Interviewer: What is the target, and where is its site?

Designer: It is a penicillin-binding protein from Bacillaceae, possibly just one domain. The site spans part of a helix, the loop after it and neighbouring strands. All structures and binding outcomes here are computed, not measured.

Interviewer: The target sequence is: MSRDHKCVCDQLERLQPGTQVDVFLNGNLLEDLIFTNFNLDTFCATFVEVGEETGGNIIVLDCRDIQALRIE

The starting antibody Fv is: VH: QVQLVQSGAEVKKPGSSVKVSCKASGGTFSDLTINWVRQAPGQGLEWMGGIIVRVGLTNYAQKFQGRVTITADKSTSTAYMELSSLRSEDTAVYYCARVLGESMQSGSGLDVWGQGTTVTVSS VL: QSVLTQPPSASGTPGQRVTISCSGSSSNIGDQGVNWYQQLPGTAPKLLIYDSNKRPSGVPDRFSGSKSGTSASLAISGLQSEDEADYYCAAWDSSLKAGVFGGGIKLTVL

Predicted complex (target, then binder):
Amino acid sequence: MSRDHKCVCDQLERLQPGTQVDVFLNGNLLEDLIFTNFNLDTFCATFVEVGEETGGNIIVLDCRDIQALRIE
Amino acid sequence: QVQLVQSGAEVKKPGSSVKVSCKASGGTFSDLTINWVRQAPGQGLEWMGGIIVRVGLTNYAQKFQGRVTITADKSTSTAYMELSSLRSEDTAVYYCARVLGESMQSGSGLDVWGQGTTVTVSS
Amino acid sequence: QSVLTQPPSASGTPGQRVTISCSGSSSNIGDQGVNWYQQLPGTAPKLLIYDSNKRPSGVPDRFSGSKSGTSASLAISGLQSEDEADYYCAAWDSSLKAGVFGGGIKLTVL
């Protein structure tokens, strides 16, 4: 668990649906995600992948586990 | 260079539905976010909702939730707004508009507007 | 009642600087970019300012925008008779999950 995850949760609460982001998690970069929804009660952030091989997949992440959020 | 051309004026009876089209030309339709904004006679602008075409995500103002459906047809590069259970207070000019630039964000500025579609609801 | 509050009218004389205000809340102007639209009679709105202070291509630099706290301002310098129009502020509201507009302000050039 990273202390940076509290900051990320606040950002996701204010983020507009449709914002393109990259997510850093466990030292890995998840690129080309479209933010769709965030639930503050569950800390669940929902994204849609738009990459060539993974397009249309839904990814649900706990905002407290995200190390960094790159907003495009 | 993106242009938005809307369908023509409509006269409707209360209780019916209207479906307004918004055909895009220029640019890449899948990259657009299209918002719908209406304006009653002598009144201000009112946001109804929008669609992020690339992912098919729709957002609606609470006032219209349950009565409005926004869709996009990628094969014809056309977005649609359908408003059901029409009332006289739905008489307005209905605009489609795209979110500027590369942004897909629902609330970014609207830099290209359709010409507007007048919908009149009368008995 | 509009979510963003604008005075109903403003006026100025040619060559002057006019400032048009827009008041919101922490869920919209306080944490989101502000857009400004000009609407001439019988026409679709035109985007003047986006993201609080940026001008799209083709908008003269005598139009400028700013925000502070939960309020935003559109300034028009070198006022011209063609600037007589209705002006709307707009923003995303993160609480409503919707776009919101001000009620509009009629600018008269005397």
């Amino acid at each position: 668990m990273s202390r940076d995850h509290k900051c990320v949760c606040d950002q996701l609460e204010r983020l507009q649906p449709g914002t393109q982001v990259d997510v850093f998690l466990n030292g890995n970069l998840l690129e080309d995600l479209i933010f769709t929804n965030f639930n503050l009660d569950t800390f669940c952030a929902t994204f849609v992948e738009v990459g060539e091989e993974t397009g249309g997949n839904i990814i649900v992440l706990d905002c407290r586990d995200i190390q960094a959020l790159r907003i495009e | 260079q993106v242009q938005l051309v809307q369908s023509g004026a409509e006269v409707k009876k209360p209780g019916s539905s209207v479906k307004v089209s918004c055909k895009a030309s220029g640019g890449t339709f899948s990259d657009l976010t299209i918002n719908w904004v209406r304006q009653a006679p002598g009144q201000g602008l009112e946001w109804m909702g929008g669609i992020i075409v690339r992912v098919g995500l729709t957002n609606y103002a609470q006032k219209f939730q349950g009565r409005v459906t926004i869709t996009a047809d990628k094969s014809t590069s056309t977005a649609y707004m359908e408003l059901s259970s029409l009332r006289s207070e739905d008489t307005a000019v209905y605009y489609c508009a795209r979110v500027l630039g590369e942004s897909m964000q629902s609330g970014s500025g609207l830099d290209v507007w359709g010409q507007g579609t007048t919908v009149t609801v009368s008995s | 009642q509009s979510v963003l509050t604008q005075p109903p009218s403003a006026s100025g004389t040619p060559g002057q600087r006019v400032t048009i205000s827009c008041s919101g809340s922490s869920s919209n102007i306080g944490d989101q970019g502000v857009n400004w639209y000009q609407q001439l009679p019988g026409t679709a709105p035109k985007l003047l300012i986006y993201d609080s202070n940026k001008r799209p291509s083709g908008v003269p630099d005598r139009f400028s925008g700013s925000k502070s706290g939960t309020s935003a301002s559109l300034a028009i310098s070198g006022l011209q008779s063609e600037d007589e129009a209705d002006y709307y502020c707009a923003a995303w509201d993160s609480s409503l999950k919707a776009g919101v507009f001000g009620g509009g302000i009629k600018l008269t050039v005397l």

HC and LC mark its heavy and light chains, each numbered sequentially. Is complex formation favoured or disfavoured by HC Q105S?

Designer: Disfavoured, in the prediction. This CDR-H3 glutamine lies against target Q16 and T19 and hydrogen-bonds to T19. Serine may be too short to do that, though the mutant has no reliable pose.

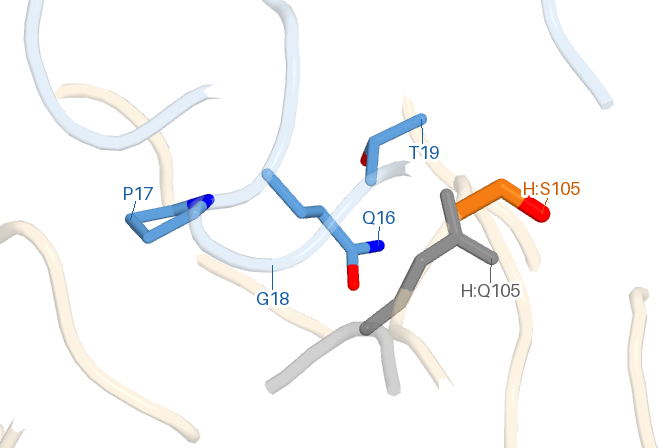
HC Q105S overlaid on the starting pose, old side chain gray, new orange, and target Q16 through T19 blue. Dashes in these pictures mark polar contacts in a single prediction; the text goes by what most predictions agree on, which may be fewer bonds.

Interviewer: Tell me if LC S94W compromises binding.

Designer: It doesn't; it strengthens predicted binding and becomes the current lead. In CDR-L3, serine touches only target R14, while tryptophan also reaches E13. The ring probably helps by covering more of the helix.

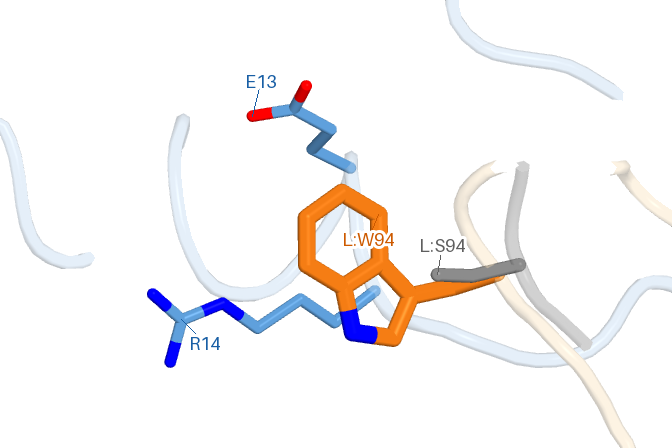
LC S94W beside target E13 and R14.

Interviewer: Does HC Q105G hold the target more firmly than the current lead does?

Designer: No, less firmly, as modelled. The contacts with target T19 give way to a backbone hydrogen bond with E72. The pose shifts, and HC S106 loses its backbone pairing with target P17.

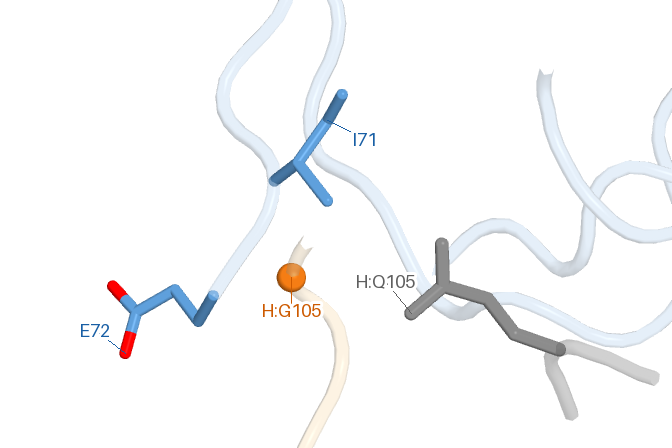
HC Q105G with target I71 and E72.

Interviewer: Describe how the HC S106G mutant binds.

Designer: It is predicted to bind more weakly than the current lead. Serine rests on target P17 and hydrogen-bonds to its backbone. Glycine may make CDR-H3 too flexible, but without a dependable pose that remains a guess.

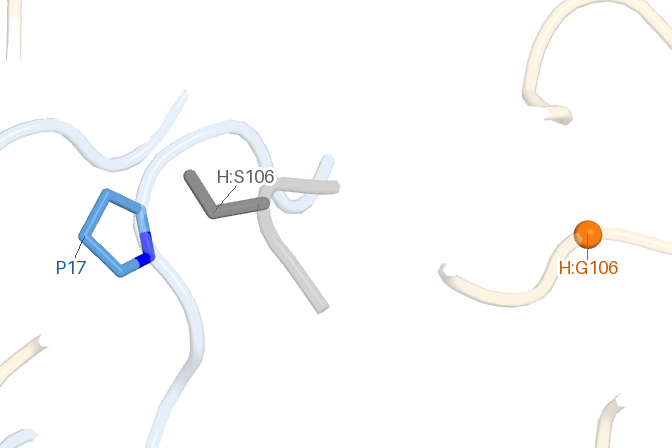
HC S106G near target P17.

Interviewer: Sort HC L57V: stronger binder, weaker binder, or no change.

Designer: Stronger binder, by prediction, so the swap is kept. Both side chains meet target T36 from CDR-H2. With valine, HC I52 gains contact with target P17, and HC V55 with target I34, suggesting that the smaller residue lets its neighbours settle closer.

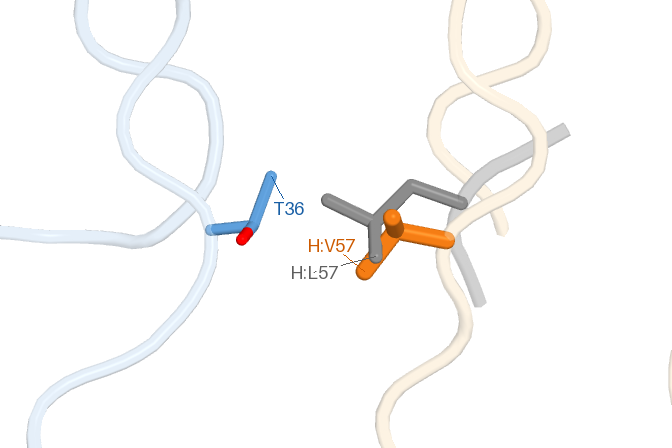
HC L57V beside target T36.

Interviewer: What's HC Q105N likely to do to binding?

Designer: Likely diminish it, with a large predicted drop. Asparagine keeps the amide but is one carbon shorter. It loses the hydrogen bond to target T19 and only grazes L15, Q16 and T19, so reach seems to matter.

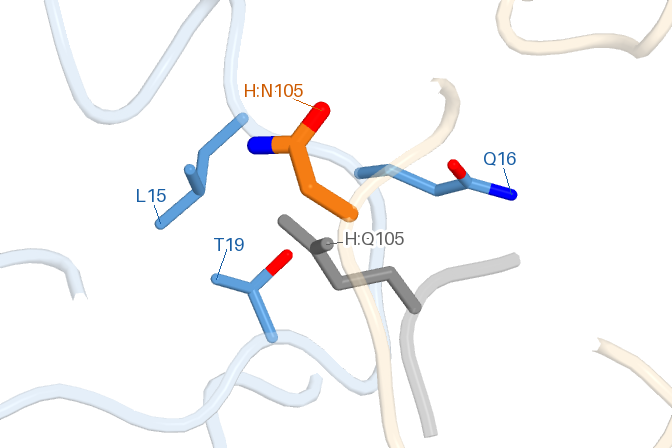
HC Q105N with target L15, Q16 and T19.

Interviewer: Does LC D31N favour or disfavour complex formation?

Designer: It strongly disfavours it in the model. The CDR-L1 aspartate forms a salt bridge with target R14, which neutral asparagine hardly meets. The pose shifts and several CDR-H2 contacts go, despite gains elsewhere. The two residues are similar in size, which points to the charge.

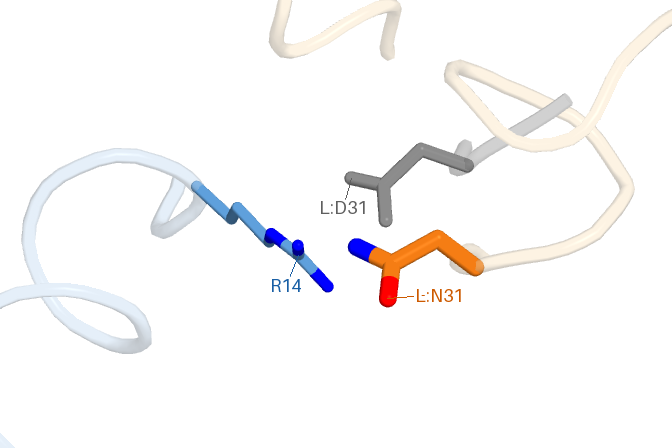
LC D31N beside target R14.

Interviewer: Tell me if HC M104Y compromises binding.

Designer: Yes, predicted binding is badly compromised. Tyrosine keeps methionine's contacts with target G18 and I34 and adds Q20, but other binder residues lose their packing against target I34, Q16 and E13. A rigid ring may displace neighbours that a flexible chain accommodates.

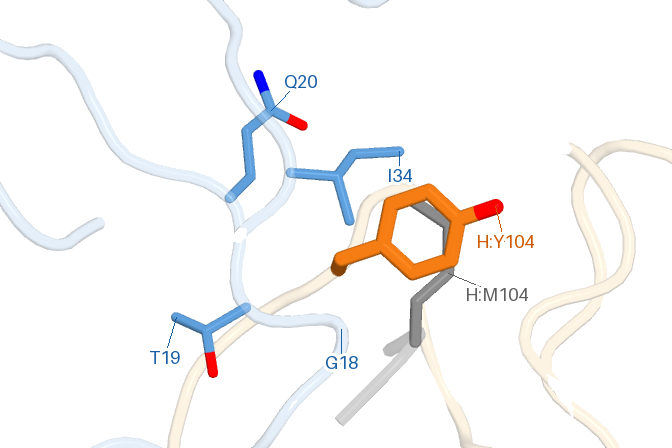
HC M104Y among target G18, T19, Q20 and I34.

Interviewer: With HC V57 now in place, does HC Q105G leave the target more firmly bound?

Designer: No, far less firmly, as computed. Glycine gives up the packing on target Q16 and the hydrogen bond to T19, merely brushing T19 and E72. The pose moves again, and HC M104 loses contact with target G18.

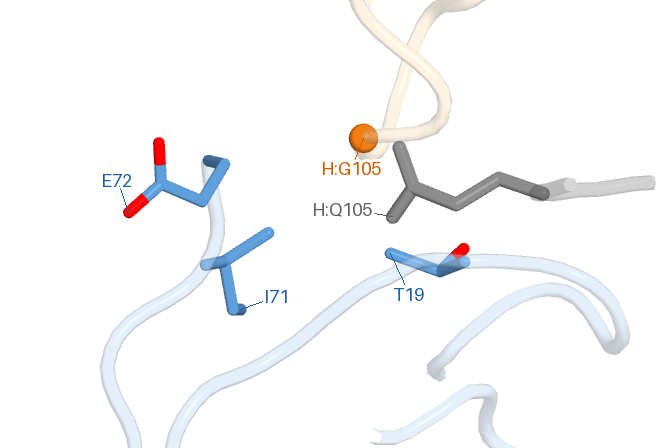
HC Q105G with target T19, I71 and E72.

Interviewer: How does the HC S106F mutant bind compared with the current lead?

Designer: About as tightly, by prediction, so serine stays. Phenylalanine loses the hydrogen bonds to target P17 and only skims Q16. HC Q105 gains contact with target G18, while several other contacts go. These changes don't explain the even outcome.

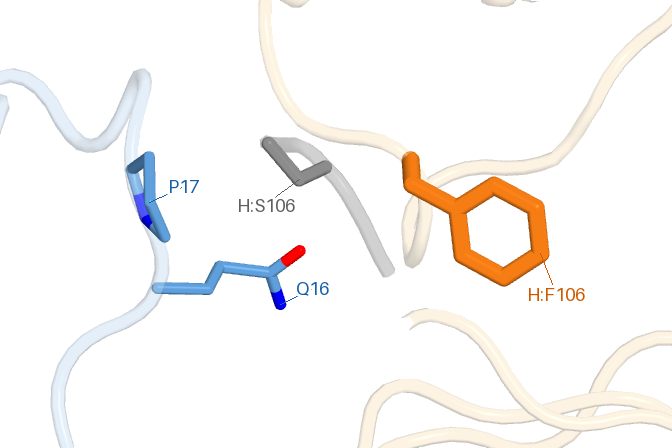
HC S106F near target Q16 and P17.

Interviewer: Which bin for LC K97Y: stronger, weaker, or no change?

Designer: No appreciable change is predicted, and lysine stays. This CDR-L3 swap trades a hydrogen bond to the backbone of target F38 for packing against P17, which HC N59 stops touching. Gain and loss may cancel.

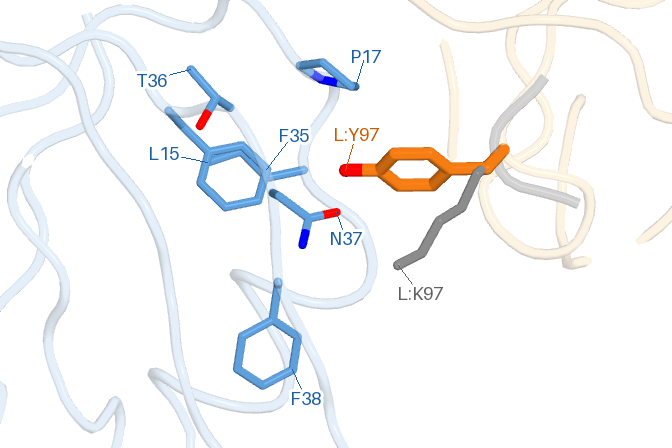
LC K97Y with target P17, F38 and nearby residues.

Interviewer: What's HC V55W likely to do?

Designer: It is expected to diminish binding. Valine sits against target I34 and V48, and tryptophan extends that to V50, G55 and G56. However, HC R54 loses target V50 and HC I52 loses target P17, so the bulk may crowd the rest of CDR-H2.

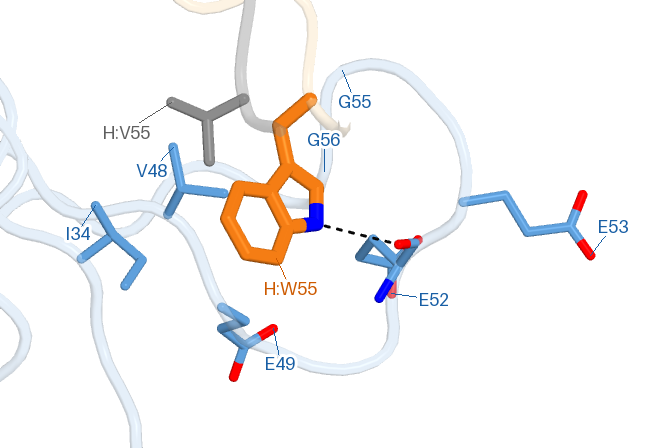
HC V55W with target I34, V48, G55 and G56.

Interviewer: Is complex formation favoured or disfavoured by LC W94Y?

Designer: Favoured, in the model, making this the current lead. Tyrosine stays against target R14 but drops tryptophan's contact with E13. A smaller ring may fit the arginine better, though the contacts alone don't account for the gain.

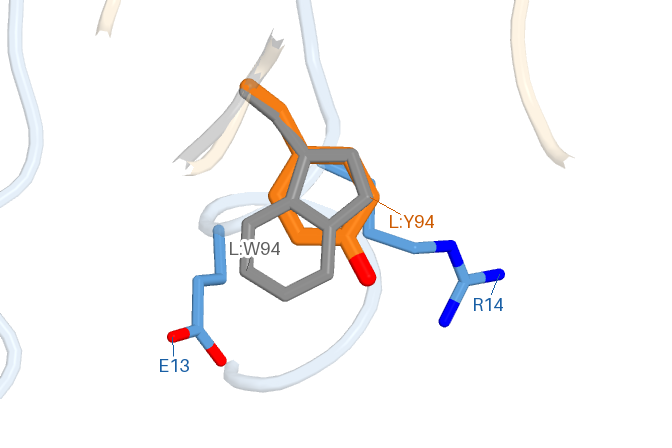
LC W94Y beside target E13 and R14.

Interviewer: Does HC G107S compromise binding?

Designer: Yes, severely, according to the prediction. The backbone hydrogen bond to target Q16 survives, but LC Q32 loses its own bond to that residue, and HC N59 and M104 come off target P17 and G18. CDR-H3 may need glycine's small size or backbone freedom here.

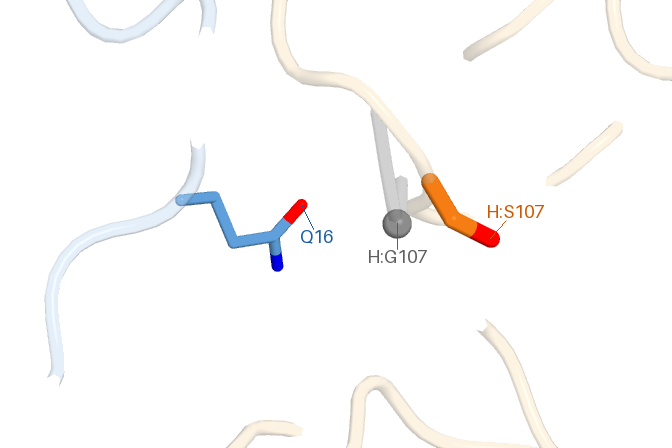
HC G107S beside target Q16.

Interviewer: Does HC V55M leave the target more firmly bound?

Designer: No, less firmly, as modelled. Methionine keeps target I34 and V48 and adds V50, but HC I52 loses target P17 and G18. As with tryptophan, extra reach seems to come at a neighbour's expense.

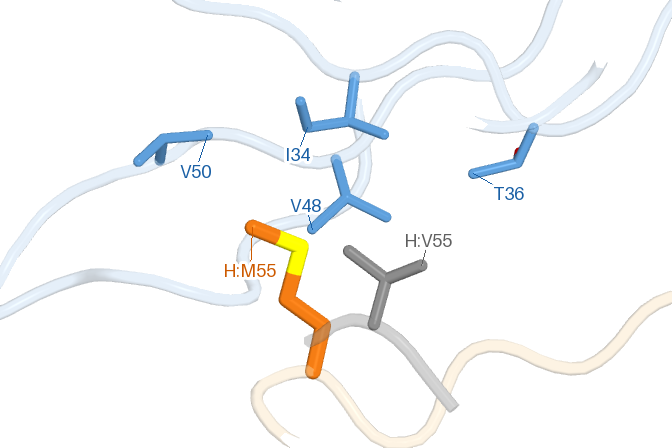
HC V55M among target I34, T36, V48 and V50.

Interviewer: Describe how the HC S106I mutant binds.

Designer: It is predicted to bind more tightly than the current lead, and replaces it. Isoleucine keeps the backbone pairing with target P17 and exchanges serine's side-chain hydrogen bond for packing on that proline. A branched hydrophobic group plausibly fits the ring, where glycine offers nothing and phenylalanine may be too large.

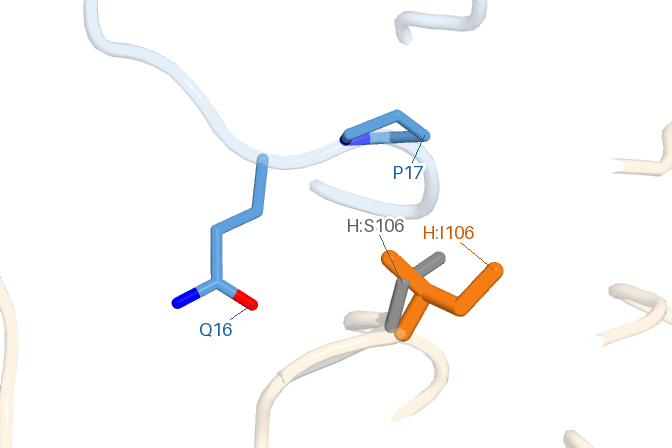
HC S106I near target Q16 and P17.

Interviewer: Which design comes out best overall?

Designer: The one carrying HC L57V, HC S106I and LC S94Y. It is predicted to bind far better than the start, with a confidently modelled interface.

Its sequence is: VH: QVQLVQSGAEVKKPGSSVKVSCKASGGTFSDLTINWVRQAPGQGLEWMGGIIVRVGVTNYAQKFQGRVTITADKSTSTAYMELSSLRSEDTAVYYCARVLGESMQIGSGLDVWGQGTTVTVSS VL: QSVLTQPPSASGTPGQRVTISCSGSSSNIGDQGVNWYQQLPGTAPKLLIYDSNKRPSGVPDRFSGSKSGTSASLAISGLQSEDEADYYCAAWDYSLKAGVFGGGIKLTVL

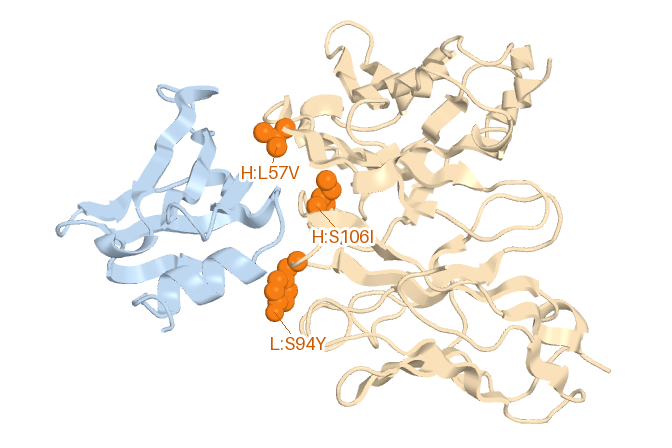
The final complex, target pale blue and binder pale orange, with side chains that differ from the start as orange spheres.

Interviewer: What does this target want from a binder?

Designer: The predictions favour a CDR-H3 fitted closely to target Q16 through T19: flexible methionine at HC 104, glutamine's full reach at HC 105, isoleucine against the proline at HC 106, and glycine at HC 107. LC Q32 and W92 also meet this stretch, though no swap tests them.

At target R14, they favour a negative charge at LC 31 and an aromatic ring at LC 94, tyrosine over tryptophan. Against the target strands carrying I34, T36 and V48, they favour compact valines at HC 55 and 57.

They argue against shortening HC Q105, neutralising LC D31, or adding bulk at HC 55, 104 or 107. A larger side chain can touch more of this target and still weaken predicted binding, apparently by costing its neighbours their contacts.